The target was an asparaginase from Bacillota, possibly a single domain of it: MKKILLLATGGTIASVEGNEGLVPGLSAEELLNYFSKSSRNLEIDCKILMNIDSTNMQPEHWKEIANAVFNHYDDYDGFVITHGTDTLAYTSSALSYMLQGLRKPVILTGSQVPISFKKTDAKKNVADALRFACEDVGGVFIVFDSRVIIGTRAVKM

The starting design was a minibinder of 71 residues: PPSEWERRFRRHEAARRRLARQISRLFREKFRLREQHRRGEITDEELDRLLAEVERQMDEAFEEFERAVSQ

Here is the predicted structure of the unmutated complex.
Amino acid sequence: MKKILLLATGGTIASVEGNEGLVPGLSAEELLNYFSKSSRNLEIDCKILMNIDSTNMQPEHWKEIANAVFNHYDDYDGFVITHGTDTLAYTSSALSYMLQGLRKPVILTGSQVPISFKKTDAKKNVADALRFACEDVGGVFIVFDSRVIIGTRAVKM
Amino acid sequence: PPSEWERRFRRHEAARRRLARQISRLFREKFRLREQHRRGEITDEELDRLLAEVERQMDEAFEEFERAVSQ
């Protein structure tokens, strides 16, 4: 049985609807409840690492994400990072440079619609990411909208 | 001659590339140290001290980057 760590960093996926629009929202336990059926053959732990708008990502946030992977590396078979879609490719490229030589998958994904909404893309994207995180591949990848993309170079800031 | 905006942009690009190389080397070192520890080549205390030293070097690399992009 594979053991996967889900690291939440923010973005629309974990937002909930408040009185004045979308607000930051879901706890680690609440996020896990959405994936209980997808996880029958997986052990999934979830940590809320940070909760920021992906347009505010800075190099220190990339370091924090990379350190979380390092600190938990021996305890898990793969990693899924939920992230806002606006700068998802930039974070993927940065992590690819920072975490060279990985023997386990680190998968970035996100959603355009909150997971709490009925017509969300989040459930499929995360389910696909979790399945790919069980593969015997090393490296940083984006899994989104039924596609797998190898991590790319960091874009200019 | 290139504009001040172009010179500043290229300086920021160079700073980002330098940071990426430094951080990549430092993360490889962290993984190497943990492997040495698993093999019994260093003690728990030595591992903690060496990882703390790598973390200090990472913090210095980020501070250097911030100074370079503030110019």

The site was a largely helical stretch of the target. It offered nonpolar and aromatic side chains, including P59, W62, F70, Y73, Y97, M98 and L99, among polar ones such as E60, K63, N67, D74 and Q100. Every structure and binding effect described here was computed, not measured. The starting binder, which had no reliable placement on the target, served as the first working design.

The first variant, F27->V + E66->M, came out behind in the prediction. It shrank an aromatic side chain in the binder's first helix and removed a charge from the second. Neither design had a dependable pose, so contacts could not explain the difference.

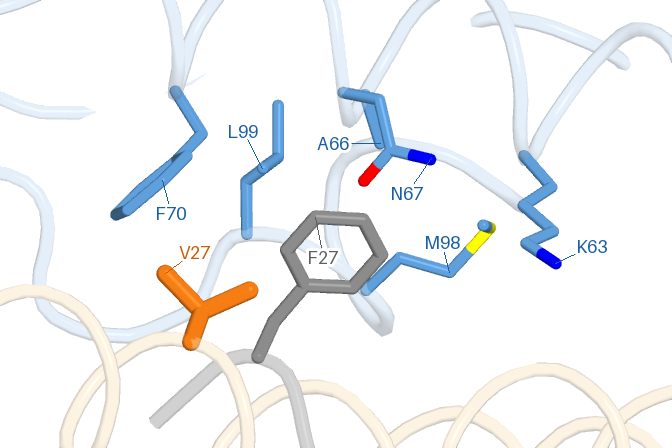
F27->V with target K63, A66, N67, F70, M98 and L99, showing the old side chain in gray, the new one in orange and target residues in blue. Only one of the repeated predictions is pictured each time, with dashes for its possible hydrogen bonds; the text follows the consensus of the predictions, so the two can differ.

With L19->D + E55->Y, the binder also fell behind the working design. An acid replaced a nonpolar side chain in the first helix, and a ring replaced an acid in the second. The binder's position remained uncertain.

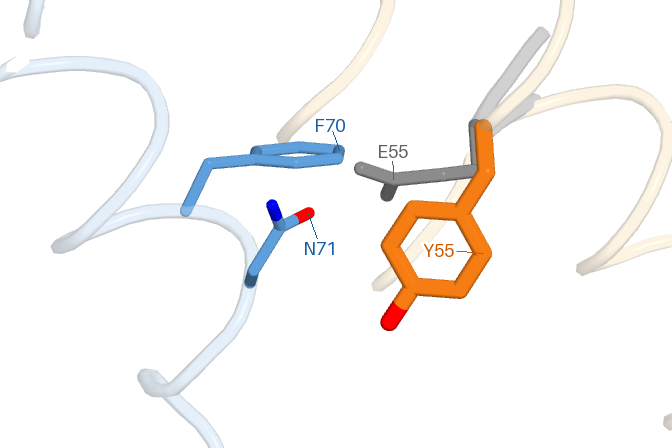
E55->Y with target F70 and N71, the old binder superimposed on the new pose.

The prediction put L19->Y + F27->N behind as well. Both replacements brought polar groups to hydrophobic positions in the first helix, but again there was no trustworthy interface to interpret.

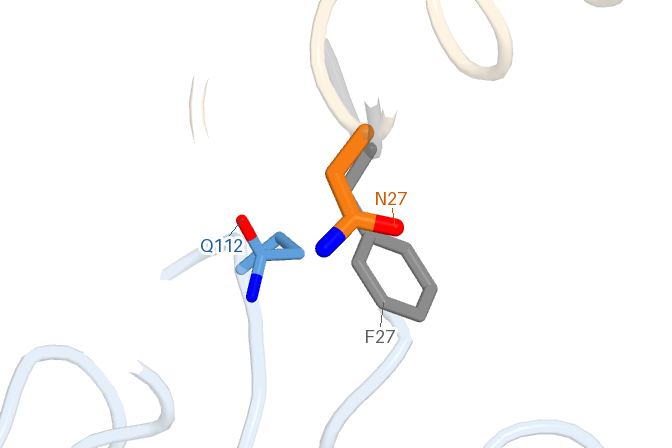
F27->N with target Q112, the old binder superimposed on the new pose.

R17->Y + F31->Y likewise finished behind. Two new tyrosines in the first helix did not settle the binder on the target, and the starting sequence was kept.

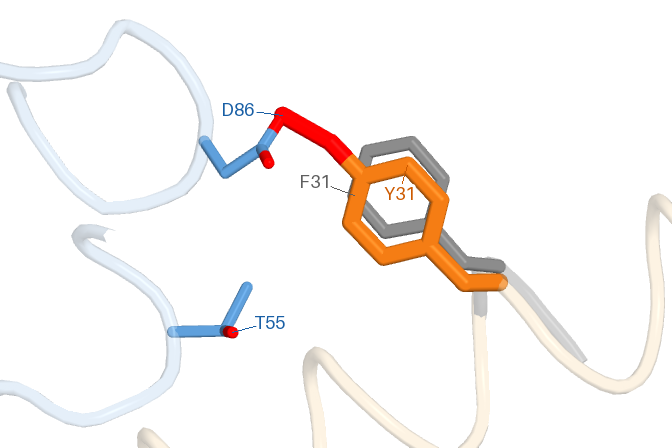
F31->Y with target T55 and D86, the old binder superimposed on the new pose.

The variant E13->D + R17->K came out about level. Both first-helix replacements preserved charge, and neither new side chain held a consistent contact with the target. They were not adopted.

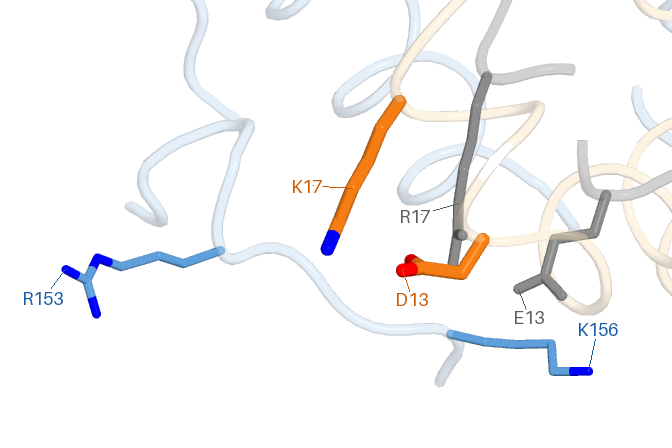
E13->D + R17->K with target R153 and K156.

I23->L + S24->R came out far ahead in the prediction and became the working design. The binder now had a defined pose, in which L23 of its first helix rested against target M98. Next to it, binder R24 lay against target Y97 and Q100 and hydrogen-bonded to the latter. Arginine offers reach and hydrogen-bond donors beyond those of serine, while leucine branches farther from the backbone than isoleucine and fits a helix more readily. Either change could have mattered, and their contributions could not be separated.

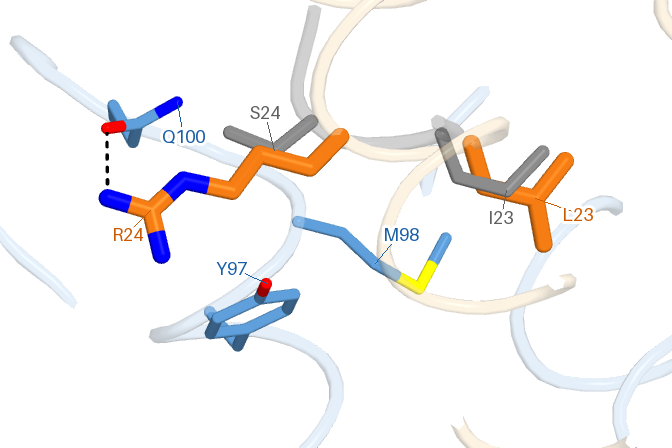
I23->L + S24->R with target Y97, M98 and Q100.

Next, R28->A + R38->K moved the design ahead, and both first-helix replacements were carried forward. Binder R38 had only grazed target D74, whereas K38 formed a salt bridge with it. The alanine gave up the hydrogen bond from binder R28 to target Q100, and binder R16 lost contact with target P59. The new charge pair may have outweighed those losses, although neither replacement was tested alone.

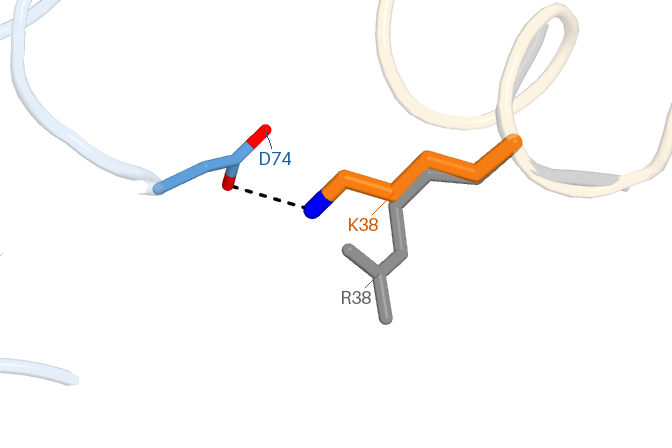
R38->K with target D74.

The single replacement L23->E came out behind. Glutamate still lay against target M98, but the binder's second helix lost the contact of L51 with target F70 and the bonds from E55 to target K63 and N67. A charge beside methionine was probably a poor match, and it may have shifted the binder enough to disturb distant contacts.

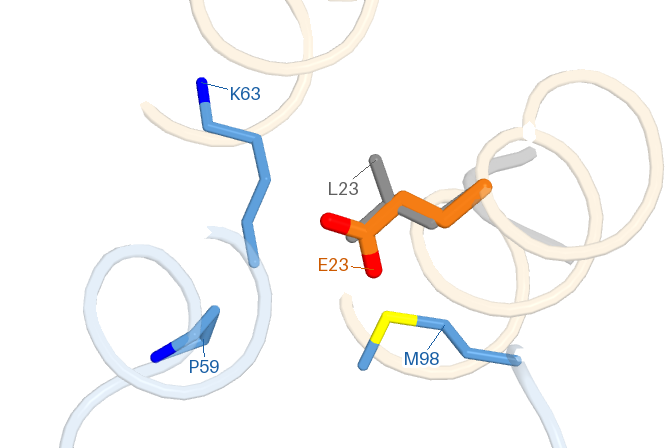
L23->E with target P59, K63 and M98.

A20->L was ahead in the prediction and joined the working design. From this first-helix position, alanine had reached only target Y97, while leucine also reached W62 and M98. Because the replacement came alone, the gain belonged to it, most plausibly because the larger side chain filled nonpolar space that a methyl group had left empty.

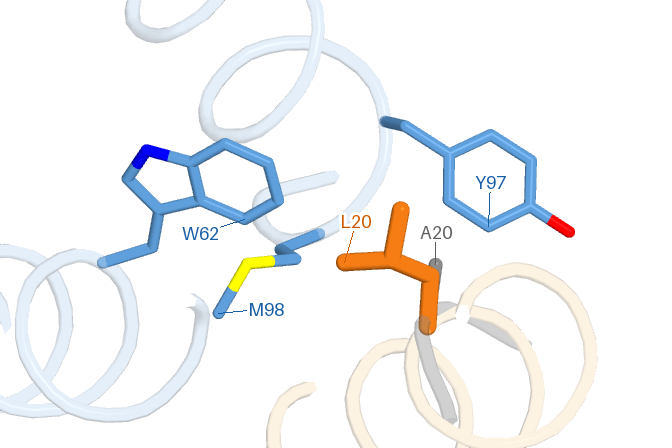
A20->L with target W62, Y97 and M98.

L20->F + F62->Y landed far behind. Binder F20 kept leucine's partners and added target A94 and M157. In the second helix, binder Y62 hydrogen-bonded to target E60 but lost the packing that phenylalanine had made with target P59 and K63. The ring at binder position 20 may have been too bulky, or the new hydroxyl may have drawn its own ring out of place. Touching more of the target was no guarantee of better predicted binding.

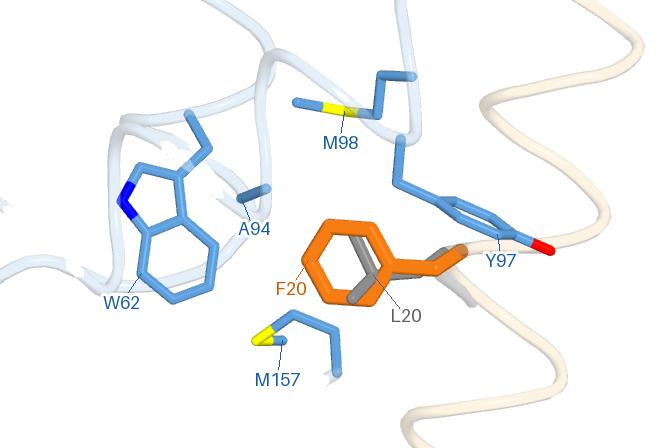
L20->F with target W62, A94, Y97, M98 and M157.

The prediction placed R21->K + F31->M behind the working design. At binder position 21, lysine brushed target Y97 just as arginine had. Binder M31 kept target F70 but exchanged Y73 for L99, while binder R34 picked up a contact with target Y73. A flexible methionine may have suited this aromatic patch less well than a ring, though the paired replacement left that uncertain.

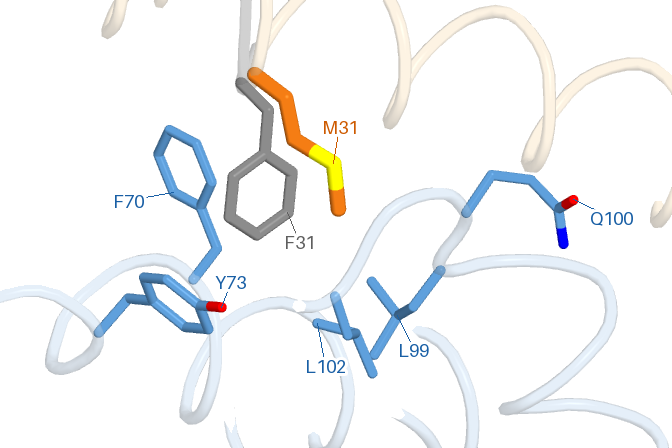
F31->M with target F70, Y73, L99, Q100 and L102.

F27->V, now made on its own, came out far behind. Binder F27 had spanned target K63, A66, N67, M98 and L99, in the middle of the site. Valine made only glancing contact with M98 and L99. The ring's reach across neighboring target helices thus appeared to be a mainstay of the interface.

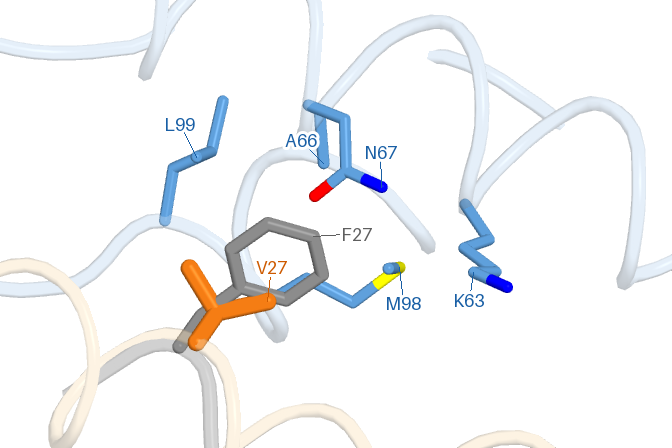
F27->V with target K63, A66, N67, M98 and L99.

With F31->L + R34->E, the variant dropped far behind and could no longer be placed reliably. In the working design, binder F31 lay against target F70 and Y73. Binder R34 packed against target F70, hydrogen-bonded to its backbone and formed a salt bridge with target D74. Glutamate would be expected to repel that aspartate, but the loss of the aromatic ring could also have contributed.

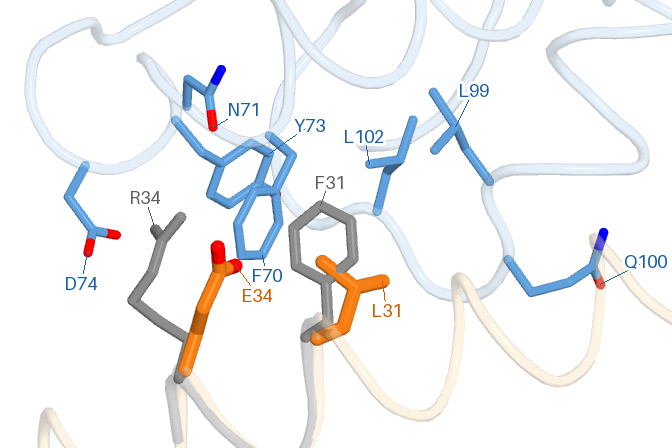
F31->L + R34->E with target F70, N71, Y73, D74, L99, Q100 and L102, the variant superimposed on the earlier design's pose.

R16->L + F62->L came out ahead, and the pair entered the working design. Binder L62 preserved phenylalanine's contacts with target P59, E60 and K63. Binder R16 had rested on target W62, whereas L16 only skimmed P59, W62 and M157. Elsewhere, binder W5 gained packing against target T55 and W62 and a hydrogen bond to the backbone of target M57, while binder R24 lost its hydrogen bond to target Q100. The benefit may have come from a reseating of the first helix, and it could not be assigned to either leucine.

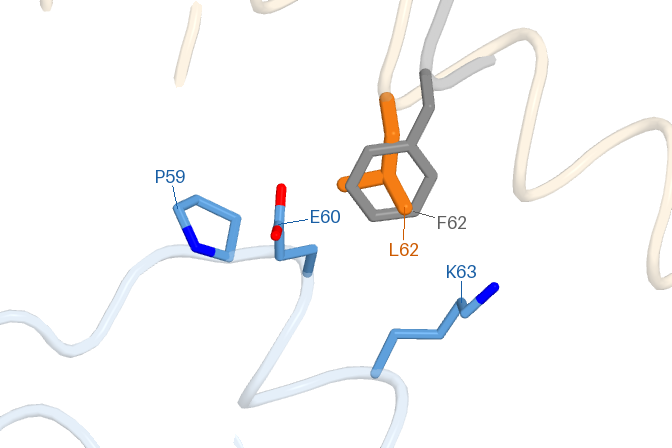
F62->L with target P59, E60 and K63.

R17->W left the prediction essentially unchanged and was not retained. Binder R17 had lain against target M157 and hydrogen-bonded to its backbone, and tryptophan leaned on target Y97 instead. One interaction seemed to have been traded for another of similar worth.

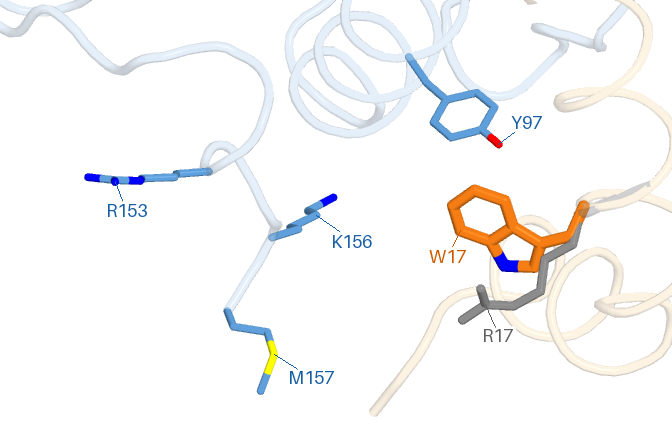
R17->W with target Y97, R153, K156 and M157.

The first-helix pair R8->A + K30->R ended up behind. Alanine removed a faint contact with target Q58. Binder R30 kept lysine's hydrogen bond to target N67 and its packing against F70, and added a hydrogen bond to target N71. These contacts did not account for the setback.

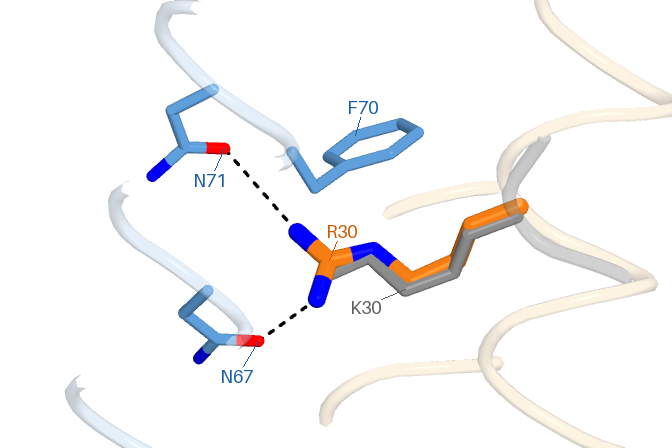
K30->R with target N67, F70 and N71.

L23->V ran about even with the working design, so leucine stayed. Valine also packed against target M98, suggesting that a smaller nonpolar side chain was sufficient here. Since valine branches near the backbone, as the original isoleucine did, such branching was apparently no obstacle in this design.

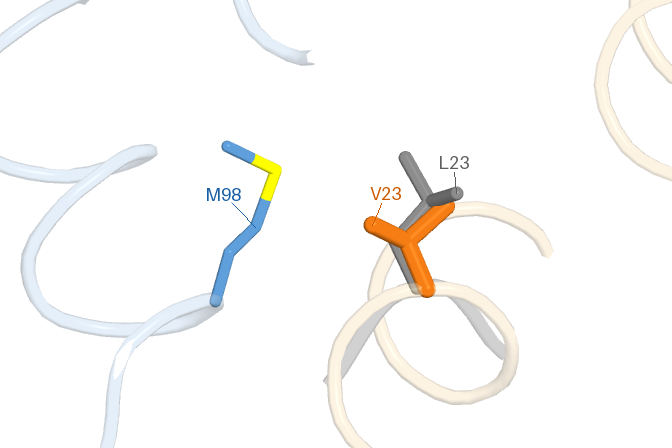
L23->V with target M98.

The prediction for R34->Q + F65->Y was also roughly level, and neither replacement was kept. Binder Q34 stayed against target F70 and made a hydrogen bond to D74 in place of the salt bridge, but lost the backbone bond. In the second helix, binder Y65 sat on target P59 as phenylalanine had. New packing of binder W5, F9 and K38 against target M57, W62 and D74, respectively, may have offset the losses. A positive charge at binder position 34 therefore seemed dispensable in this setting.

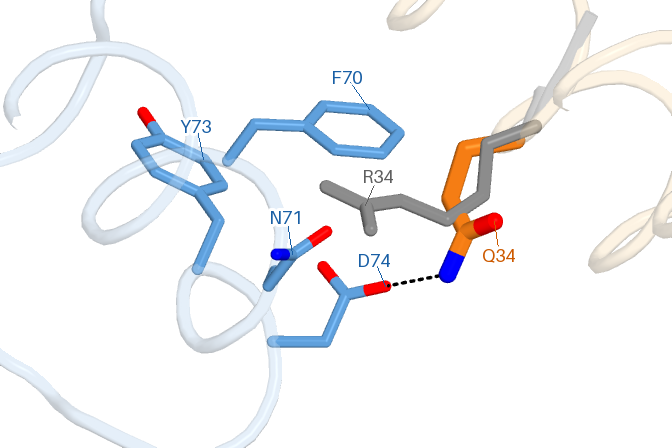
R34->Q with target F70, N71, Y73 and D74.

L23->H + E55->K came out far behind in the prediction, with no dependable pose. Histidine put a polar ring where binder L23 had met target M98. Lysine reversed the charge of binder E55, which had formed a salt bridge with target K63 and a hydrogen bond with target N67. Repulsion between the lysines, a mismatch at the methionine, or both could have undone the interface.

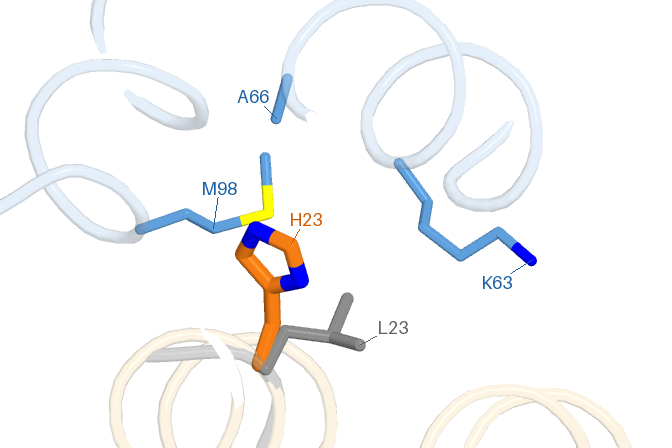
L23->H with target K63, A66 and M98, the variant superimposed on the earlier design's pose.

The best design overall carried R16->L + A20->L + I23->L + S24->R + R28->A + R38->K + F62->L. It came out far ahead of the starting design, and its interface was predicted with confidence.

Its sequence was: PPSEWERRFRRHEAALRRLLRQLRRLFAEKFRLREQHKRGEITDEELDRLLAEVERQMDEALEEFERAVSQ

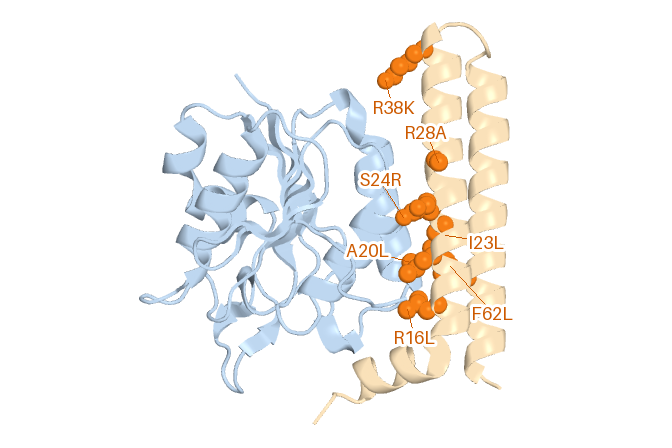
The whole final complex, with the target in pale blue, the binder in pale orange and side chains that differ from the start as orange spheres.

Against this target, the predictions favored a nonpolar stripe along the binder's first helix. Its center was F27, whose ring spanned the target surface from K63 and N67 to M98 and L99. Binder position 20 suited leucine, which reached target W62, Y97 and M98, and position 23 accepted leucine or valine against target M98. Binder F31 continued the stripe over target F70 and Y73, and binder R24 lay along target Y97 and Q100, although both were changed only in pairs. Binder W5 extended the interface to target T55 and W62, while L62 in the binder's second helix covered target P59, E60 and K63.

Around this core, the favored designs matched the target's charges. Binder K38 and R34 faced target D74, with glutamine tolerated at position 34, and binder E55 and D59 faced target K63. The predictions argued most directly against shrinking binder F27 to valine or placing an acid at position 23. Paired replacements also cautioned against reversing the charge at binder position 34 or 55, removing the ring at 31, and using phenylalanine at 20, histidine at 23 or tyrosine at 62. They favored side chains whose size and polarity fitted the local surface, and an extra contact or hydrogen bond did not reliably bring a gain.